Designing a nanobody against an XRE family transcriptional regulator

The surface that this nanobody covers on its target, an XRE family transcriptional regulator, consists of two helical stretches and the loops beside them. It offers hydrophobic side chains, exposed backbone groups and a positively charged edge.

Target sequence, possibly a single domain of the protein: MDKDLAHRNILSRFYQALDDLIAKKIIRGVNTYCRLYGIDRRNLTKQREDLSRSIFDVSWLVPLVSVYNISATWLLTGTGEMYT

Starting nanobody: QVQLVESGGGVVQPGRSLRLSCAASGSVSSIGLMGWYRQAPGKQRELVASILVLVGSTNYADSVKGRFTISRDNSKNTMYLQMNSLKPEDTAVYYCYALLRGGRTYDDDGGGAYWGQGTQVTVSS

A model of the two together, with the target as the first chain:
Amino acid sequence: MDKDLAHRNILSRFYQALDDLIAKKIIRGVNTYCRLYGIDRRNLTKQREDLSRSIFDVSWLVPLVSVYNISATWLLTGTGEMYT
Amino acid sequence: QVQLVESGGGVVQPGRSLRLSCAASGSVSSIGLMGWYRQAPGKQRELVASILVLVGSTNYADSVKGRFTISRDNSKNTMYLQMNSLKPEDTAVYYCYALLRGGRTYDDDGGGAYWGQGTQVTVSS
């Protein structure tokens, strides 16, 4: 497994899902996600600017699955639908 | 439709403890996140603590870390906030809130949350 490619692809899907929640007005913005789930907004922004960085915390993915019905399979593999 | 009822507020001296409760009823199986906000006079409402219902992960405002503990009893659909080492700065109305899983649209004032009516906590010598 190419660890760098898997890392970048998972993060790309994380940001895609976050952007989709904002576009659908399910959450108000990135700051809302960070505040509710205890994520450092600067780190989230820095990680987005360079997906190859290792600033991200795997826990950033959890609310997408547990609250917003984003598919864990899709997040980790890119297969199936974005939403469950 | 979820109803939230807070209890446990009161007047206490600095350094003392209180425990808030929030009982949820209605469509409780659909709740994805529960938590506490507070609002002091003349201040904006701020998040105090939250808990992800499915996985049990918690989050706290920096101002309360190490002093407050959020927990939930799944069998009673009741969330708690244990508030230790209370300070005058903790004086506020405390609101229970809940977000349903898979929400589609936020309203302009709360991001699609259900809110309790609030319970007053006053820390005063």

Residues are numbered sequentially along each chain, without an antibody numbering scheme. At the outset, the nanobody's Leu33 (CDR1) and Leu52 (CDR2) rest on target Tyr37, while framework Leu47 meets target Leu36. CDR2 also hydrogen-bonds to the nearby backbone and reaches target Val62 and Ser66. CDR3 covers target Val67 and the loop from Lys25 to Arg28.

Each round makes one substitution in the working design, the best sequence so far, and is judged against it. All structures and outcomes here come from computer prediction, and none has been measured in an experiment.

1. The first round puts leucine in place of Gly32, a CDR1 residue that grazes target Ser66 and Val67. Predicted affinity decreases sharply, and glycine stays. The variant cannot be placed reliably on the target, so its contacts are unknown. There may be too little room here for a large side chain.

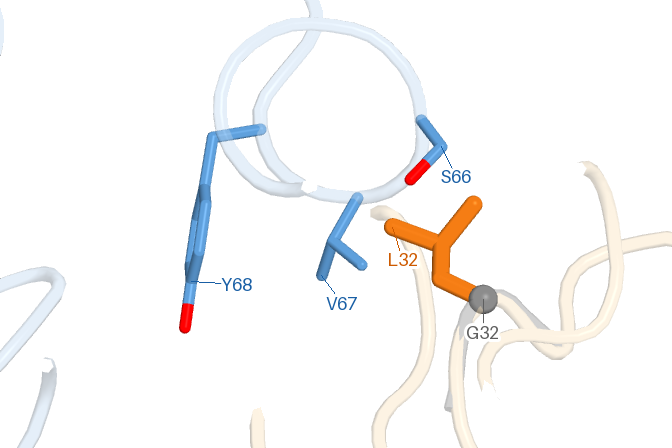
Leucine (orange) in place of Gly32 (gray), with the variant laid onto the earlier design's pose beside target Ser66, Val67 and Tyr68 (blue). Here and below, any dashes link polar atoms that lie close in one sampled model; the discussion ignores those that don't recur across predictions.

2. Methionine goes in place of Leu99 in CDR3, which lightly touches target Tyr37 and Tyr68. Computed binding goes down, so leucine remains. Methionine settles against target Tyr68, but the nanobody's Tyr106 loses target Ile27. The local gain may come at the price of shifting the rest of the loop.

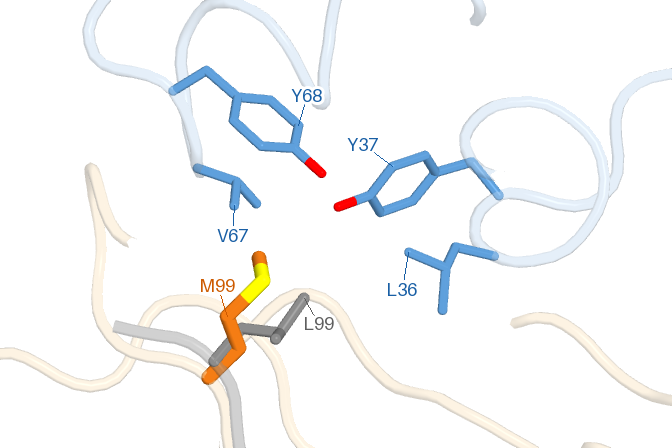
Methionine in place of Leu99, with target Leu36, Tyr37, Val67 and Tyr68.

3. Further along CDR3, isoleucine is tried in place of Thr105, which brushes target Ile26. The result is a decrease in predicted affinity, and the substitution is dropped. A backbone hydrogen bond forms with target Ile26, yet nanobody Asn59 loses its hold on target Leu36 and Tyr37, and nanobody Tyr106 leaves target Ile27. Accommodating isoleucine seems to disturb the wider fit.

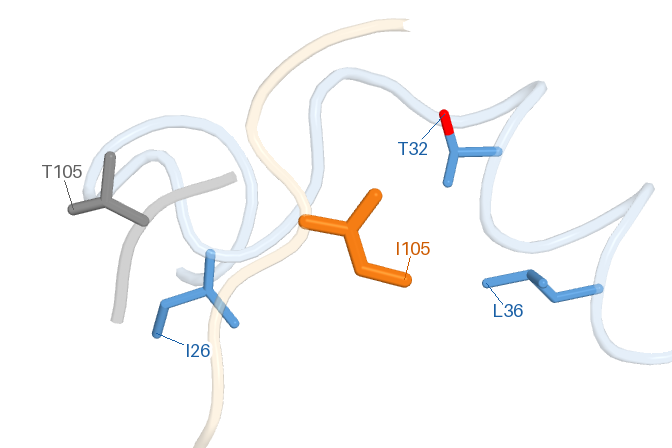
Isoleucine in place of Thr105, with the old binder laid onto the new pose near target Ile26, Thr32 and Leu36.

4. This round places serine in place of Arg101, a CDR3 residue lying against target Val67. Computed binding goes down steeply, and arginine is retained. Serine only skims target Ser66 and Val67. Arginine's long side chain offers packing surface as well as charge, and serine is probably too short to supply it.

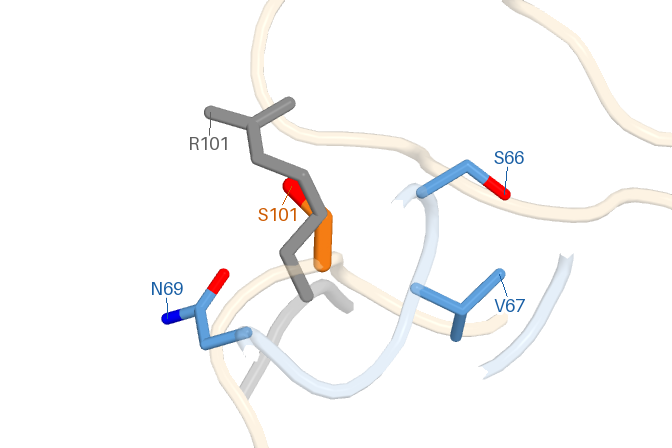
Serine in place of Arg101, with target Ser66, Val67 and Asn69.

5. In CDR2, valine goes in place of Leu54, which rests on target Ser66. Predicted affinity is about the same, and the working design keeps leucine. The shorter valine makes no lasting contact with the target, which suggests that leucine's contact with this small polar residue contributes little.

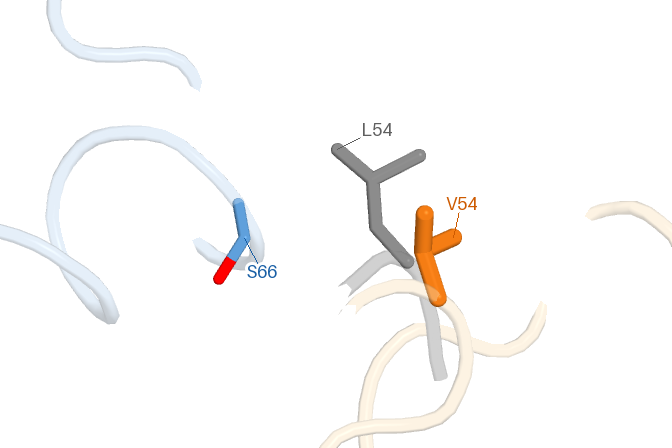
Valine in place of Leu54, with target Ser66.

6. Next comes tryptophan in place of Asp107, a CDR3 residue with no consistent target contact. Predicted affinity decreases, so aspartate stays. Tryptophan does lie against target Lys25 and Arg28, and these added contacts do not explain the loss. One possibility is that a negative charge better suits this basic edge, even from a distance.

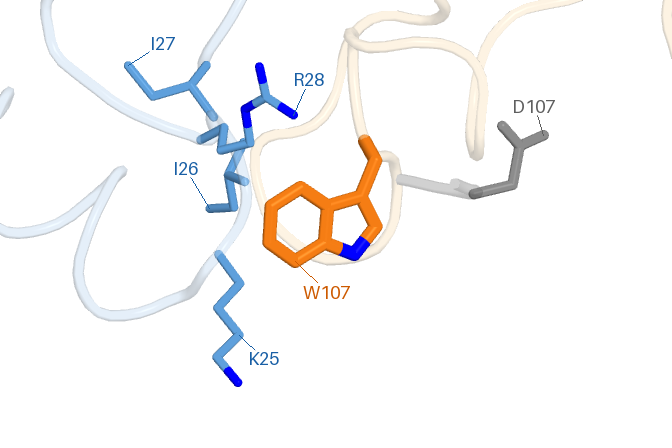
Tryptophan in place of Asp107, with the old binder laid onto the new pose near target Lys25, Ile26, Ile27 and Arg28.

7. Glutamine is tried in place of Asn59 in CDR2. The asparagine hydrogen-bonds to the backbone of target Arg35 and Leu36 and sits against target Tyr37 and Gly38. Computed binding goes down, and glutamine is set aside. Of those contacts it preserves only the one with Tyr37, and nanobody Val55 also loses target Val62. Hydrogen bonds need precise geometry, so the extra methylene probably carries the amide out of position.

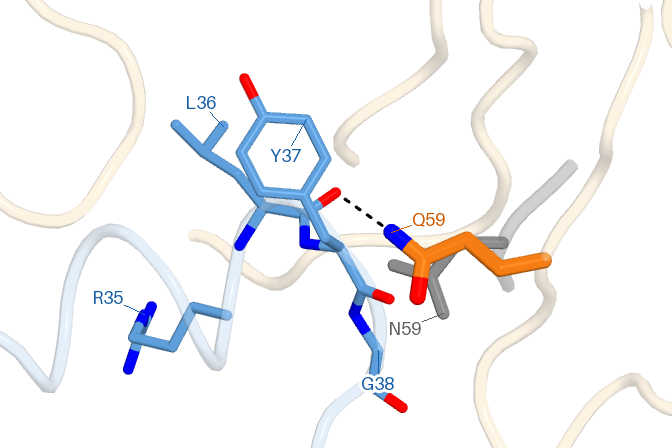
Glutamine in place of Asn59, with target Arg35, Leu36, Tyr37 and Gly38.

8. The substitution here is glutamate in place of Asp109, a CDR3 residue without a regular partner on the target. Computed binding holds roughly level, and aspartate remains. Glutamate finds no partner either, although nanobody Leu33 picks up target Leu36. Keeping the same charge outside the contact surface appears to matter little.

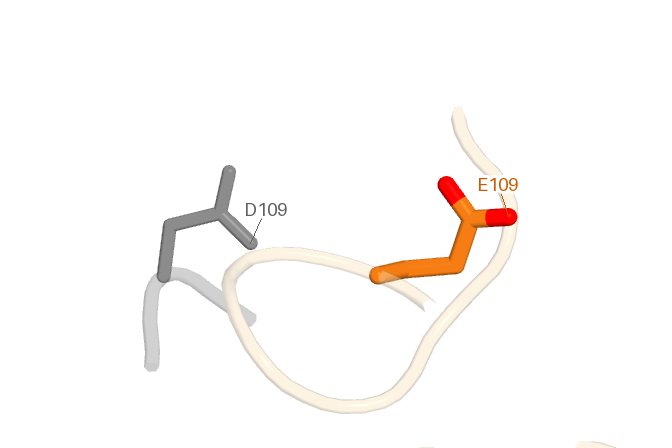
Glutamate in place of Asp109, with the old binder laid onto the new pose and no target residue close enough to draw.

9. Serine goes in place of Gly102 in CDR3, whose backbone hydrogen-bonds to that of target Val67. There is a large decrease in predicted affinity, and glycine is kept. No dependable bound arrangement emerges for the variant. The hydrogen bond may require a close approach or a backbone shape that glycine allows and serine resists.

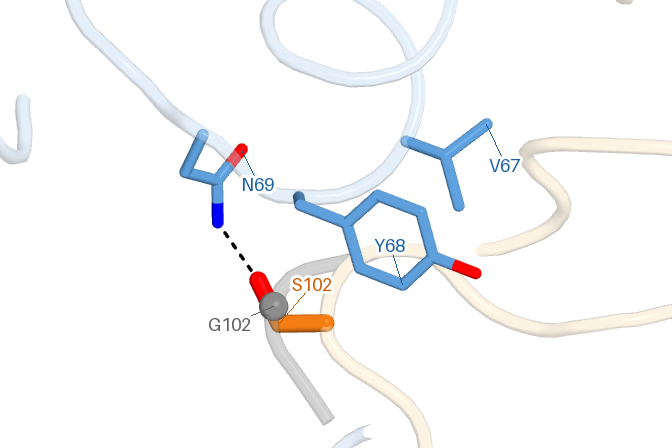
Serine in place of Gly102, with target Val67, Tyr68 and Asn69.

10. Back in CDR2, tyrosine is put in place of Val55, which contacts target Val62. Computed binding goes down, leaving valine in the working design. Tyrosine reaches both Val62 and Ser66 on the target, so the contacts alone give no reason for the decline. The ring may be awkward to accommodate here.

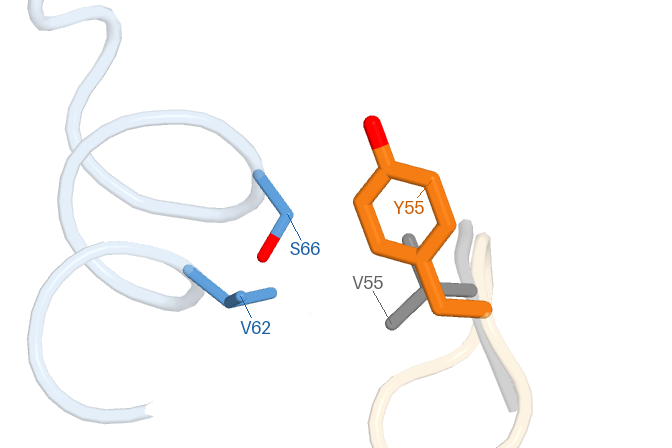
Tyrosine in place of Val55, with target Val62 and Ser66.

11. This round tries proline in place of Thr105, the CDR3 residue in glancing contact with target Ile26. Predicted affinity increases, and Pro105 joins the working design. Proline nestles against target Ile27, Thr32 and Leu36. Nanobody Arg101 gains hydrogen bonds to target Asn69 and the backbone of target Ser66, while nanobody Tyr106 releases target Lys25. The compact ring probably fits this largely hydrophobic patch and steadies the loop in a way that isoleucine does not.

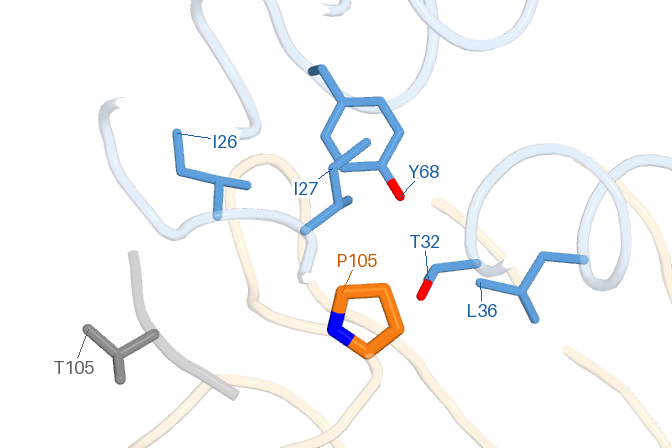
Proline in place of Thr105, with the old binder laid onto the new pose near target Ile26, Ile27, Thr32, Leu36 and Tyr68.

12. Tryptophan goes in place of Leu52, the CDR2 residue that leans on target Tyr37. Computed binding goes far down, and tryptophan is discarded. The modelled complex is too uncertain for contacts to be assigned. The double ring plausibly exceeds the space available at this position.

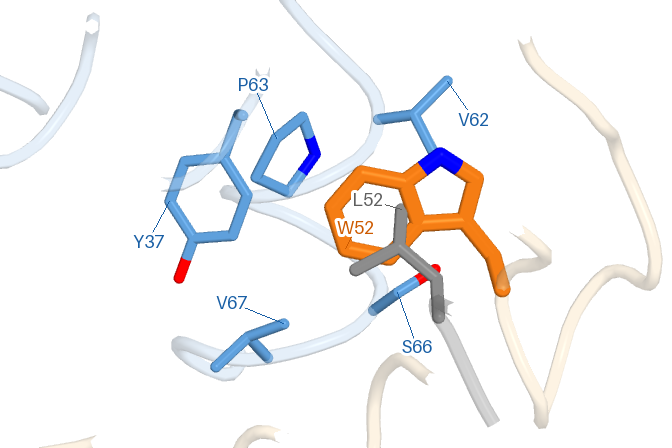
Tryptophan in place of Leu52, with target Tyr37, Val62, Pro63, Ser66 and Val67.

13. At the same position, isoleucine goes in place of Leu52, again starting from the contact with target Tyr37. Predicted affinity increases, and the working design now carries Ile52 alongside Pro105. Isoleucine keeps Tyr37 and adds target Pro63 and Val67. Meanwhile, nanobody Val55 loses target Val62, and nanobody Arg101 gives up its recently gained hydrogen bonds. Isoleucine matches leucine in size but branches nearer the backbone, a shape that seems to bridge the two helical stretches well enough to outweigh those losses.

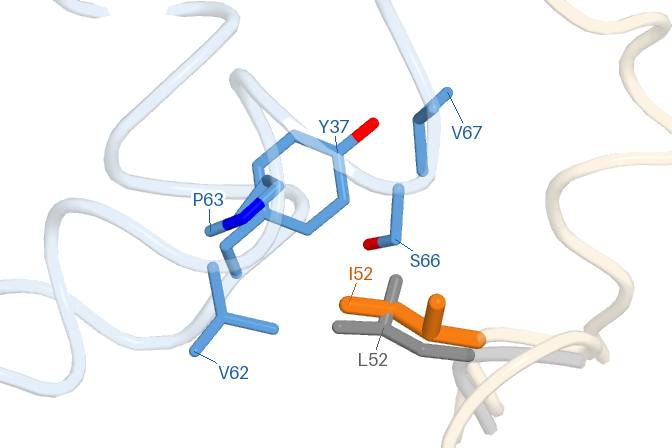
Isoleucine in place of Leu52, with target Tyr37, Val62, Pro63, Ser66 and Val67.

14. Proline is tried in place of Leu99 in CDR3, which now lightly touches target Tyr37, Val67 and Tyr68. Predicted affinity decreases greatly, so leucine stays. Proline has no stable contact with the target. Nanobody Arg104 loses target Lys25 and Ile26, and nanobody Pro105 loses target Ile27. In exchange, nanobody Leu33 meets target Leu36, and nanobody Tyr106 gains packing and a backbone hydrogen bond with target Lys25. Proline's constrained backbone may distort the base of CDR3 and redirect the loop.

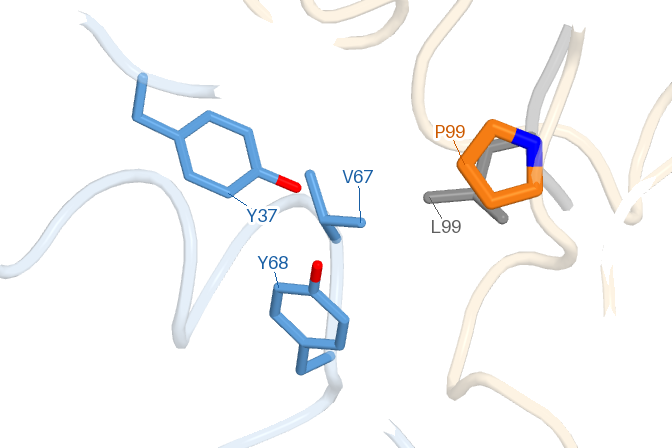
Proline in place of Leu99, with target Tyr37, Val67 and Tyr68.

15. Histidine goes in place of Ser57, a CDR2 residue just within reach of target Val62. Computed binding shows little change, and serine is retained. Histidine forms no persistent contact, so it probably points toward solvent, where its extra size costs little.

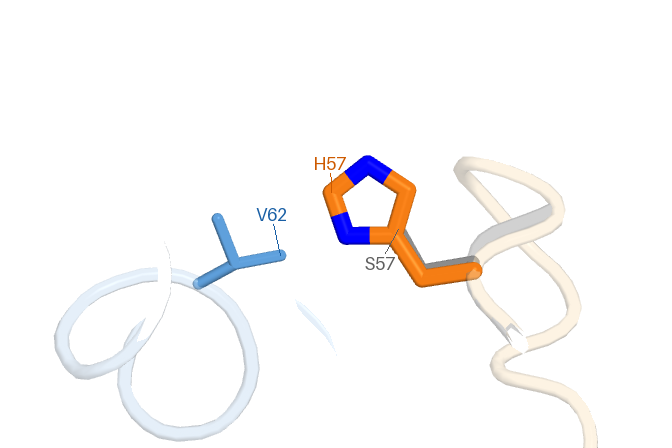
Histidine in place of Ser57, with target Val62.

16. In CDR3, tryptophan is put in place of Gly103, which skims target Ile26 and Tyr68. Computed binding goes down by a wide margin, and glycine remains. Tryptophan only brushes target Ile26. The other contacts shift as in round 14: nanobody Arg104 and Pro105 lose their packing on the target loop, while nanobody Leu33 and Tyr106 gain the same partners as before. The shared pattern suggests that both substitutions push CDR3 into a less favorable arrangement.

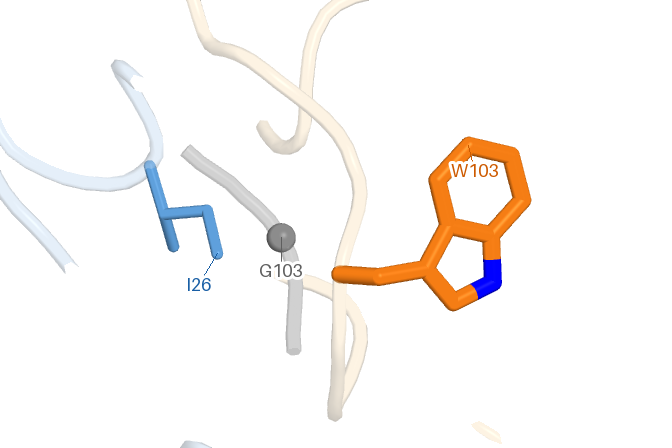
Tryptophan in place of Gly103, with the old binder laid onto the new pose near target Ile26.

17. Alanine is tried in place of Ser57, the CDR2 residue that grazes target Val62. Predicted affinity is essentially unchanged, and the working design keeps serine. Alanine has no regular target contact, though nanobody Arg104 gains a hydrogen bond to the backbone of target Lys25. With serine, histidine and alanine faring alike, this position looks peripheral.

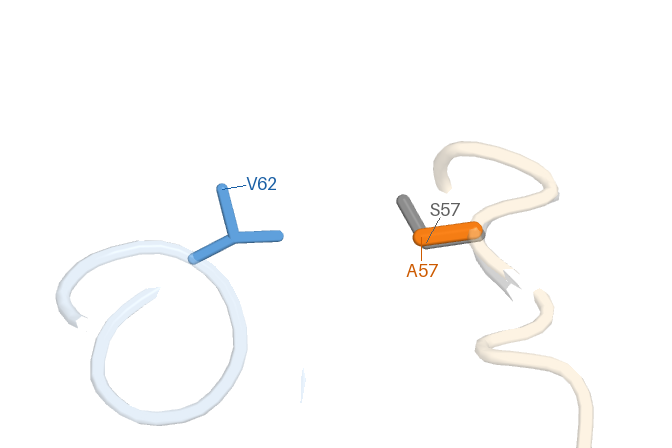
Alanine in place of Ser57, with target Val62.

The best design overall has isoleucine in place of Leu52 and proline in place of Thr105. Its computed binding is far above that of the starting nanobody, and its interface is predicted with moderate confidence.

Final nanobody: QVQLVESGGGVVQPGRSLRLSCAASGSVSSIGLMGWYRQAPGKQRELVASIIVLVGSTNYADSVKGRFTISRDNSKNTMYLQMNSLKPEDTAVYYCYALLRGGRPYDDDGGGAYWGQGTQVTVSS

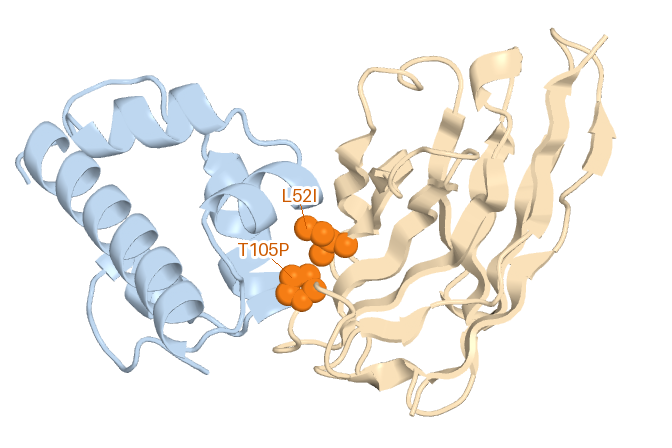
The whole final complex, with the target pale blue, the nanobody pale orange and the substituted side chains, Ile52 and Pro105, as orange spheres.

Against this target, the predictions favor compact hydrophobic side chains of a particular shape. The nanobody's Ile52 spans target Tyr37, Pro63 and Val67, and its Pro105 covers target Ile27, Thr32 and Leu36. Its Leu33, Leu47, Arg104 and Tyr106 supply further packing, although none is tested by substitution.

The predictions also favor small residues that hydrogen-bond to the target's backbone. Nanobody Asn59 and the untested Ser50 do so around target Leu36, and nanobody Gly102 pairs with target Val67. In CDR3, leucine at 99, arginine at 101 and aspartate at 107 are preferred to the alternatives tried, even though none is a main contact in the final model. Nanobody positions 54, 57 and 109 tolerate the changes made there.

The substitutions to avoid, as modelled, are those that replace the nanobody's glycines at 32, 102 and 103, put large aromatic rings at 52, 55 or 107, lengthen Asn59, shorten Arg101 or introduce proline at 99. An added contact alone does not ensure higher predicted affinity: the side chain apparently must also fit its space and leave the loops well seated on the target.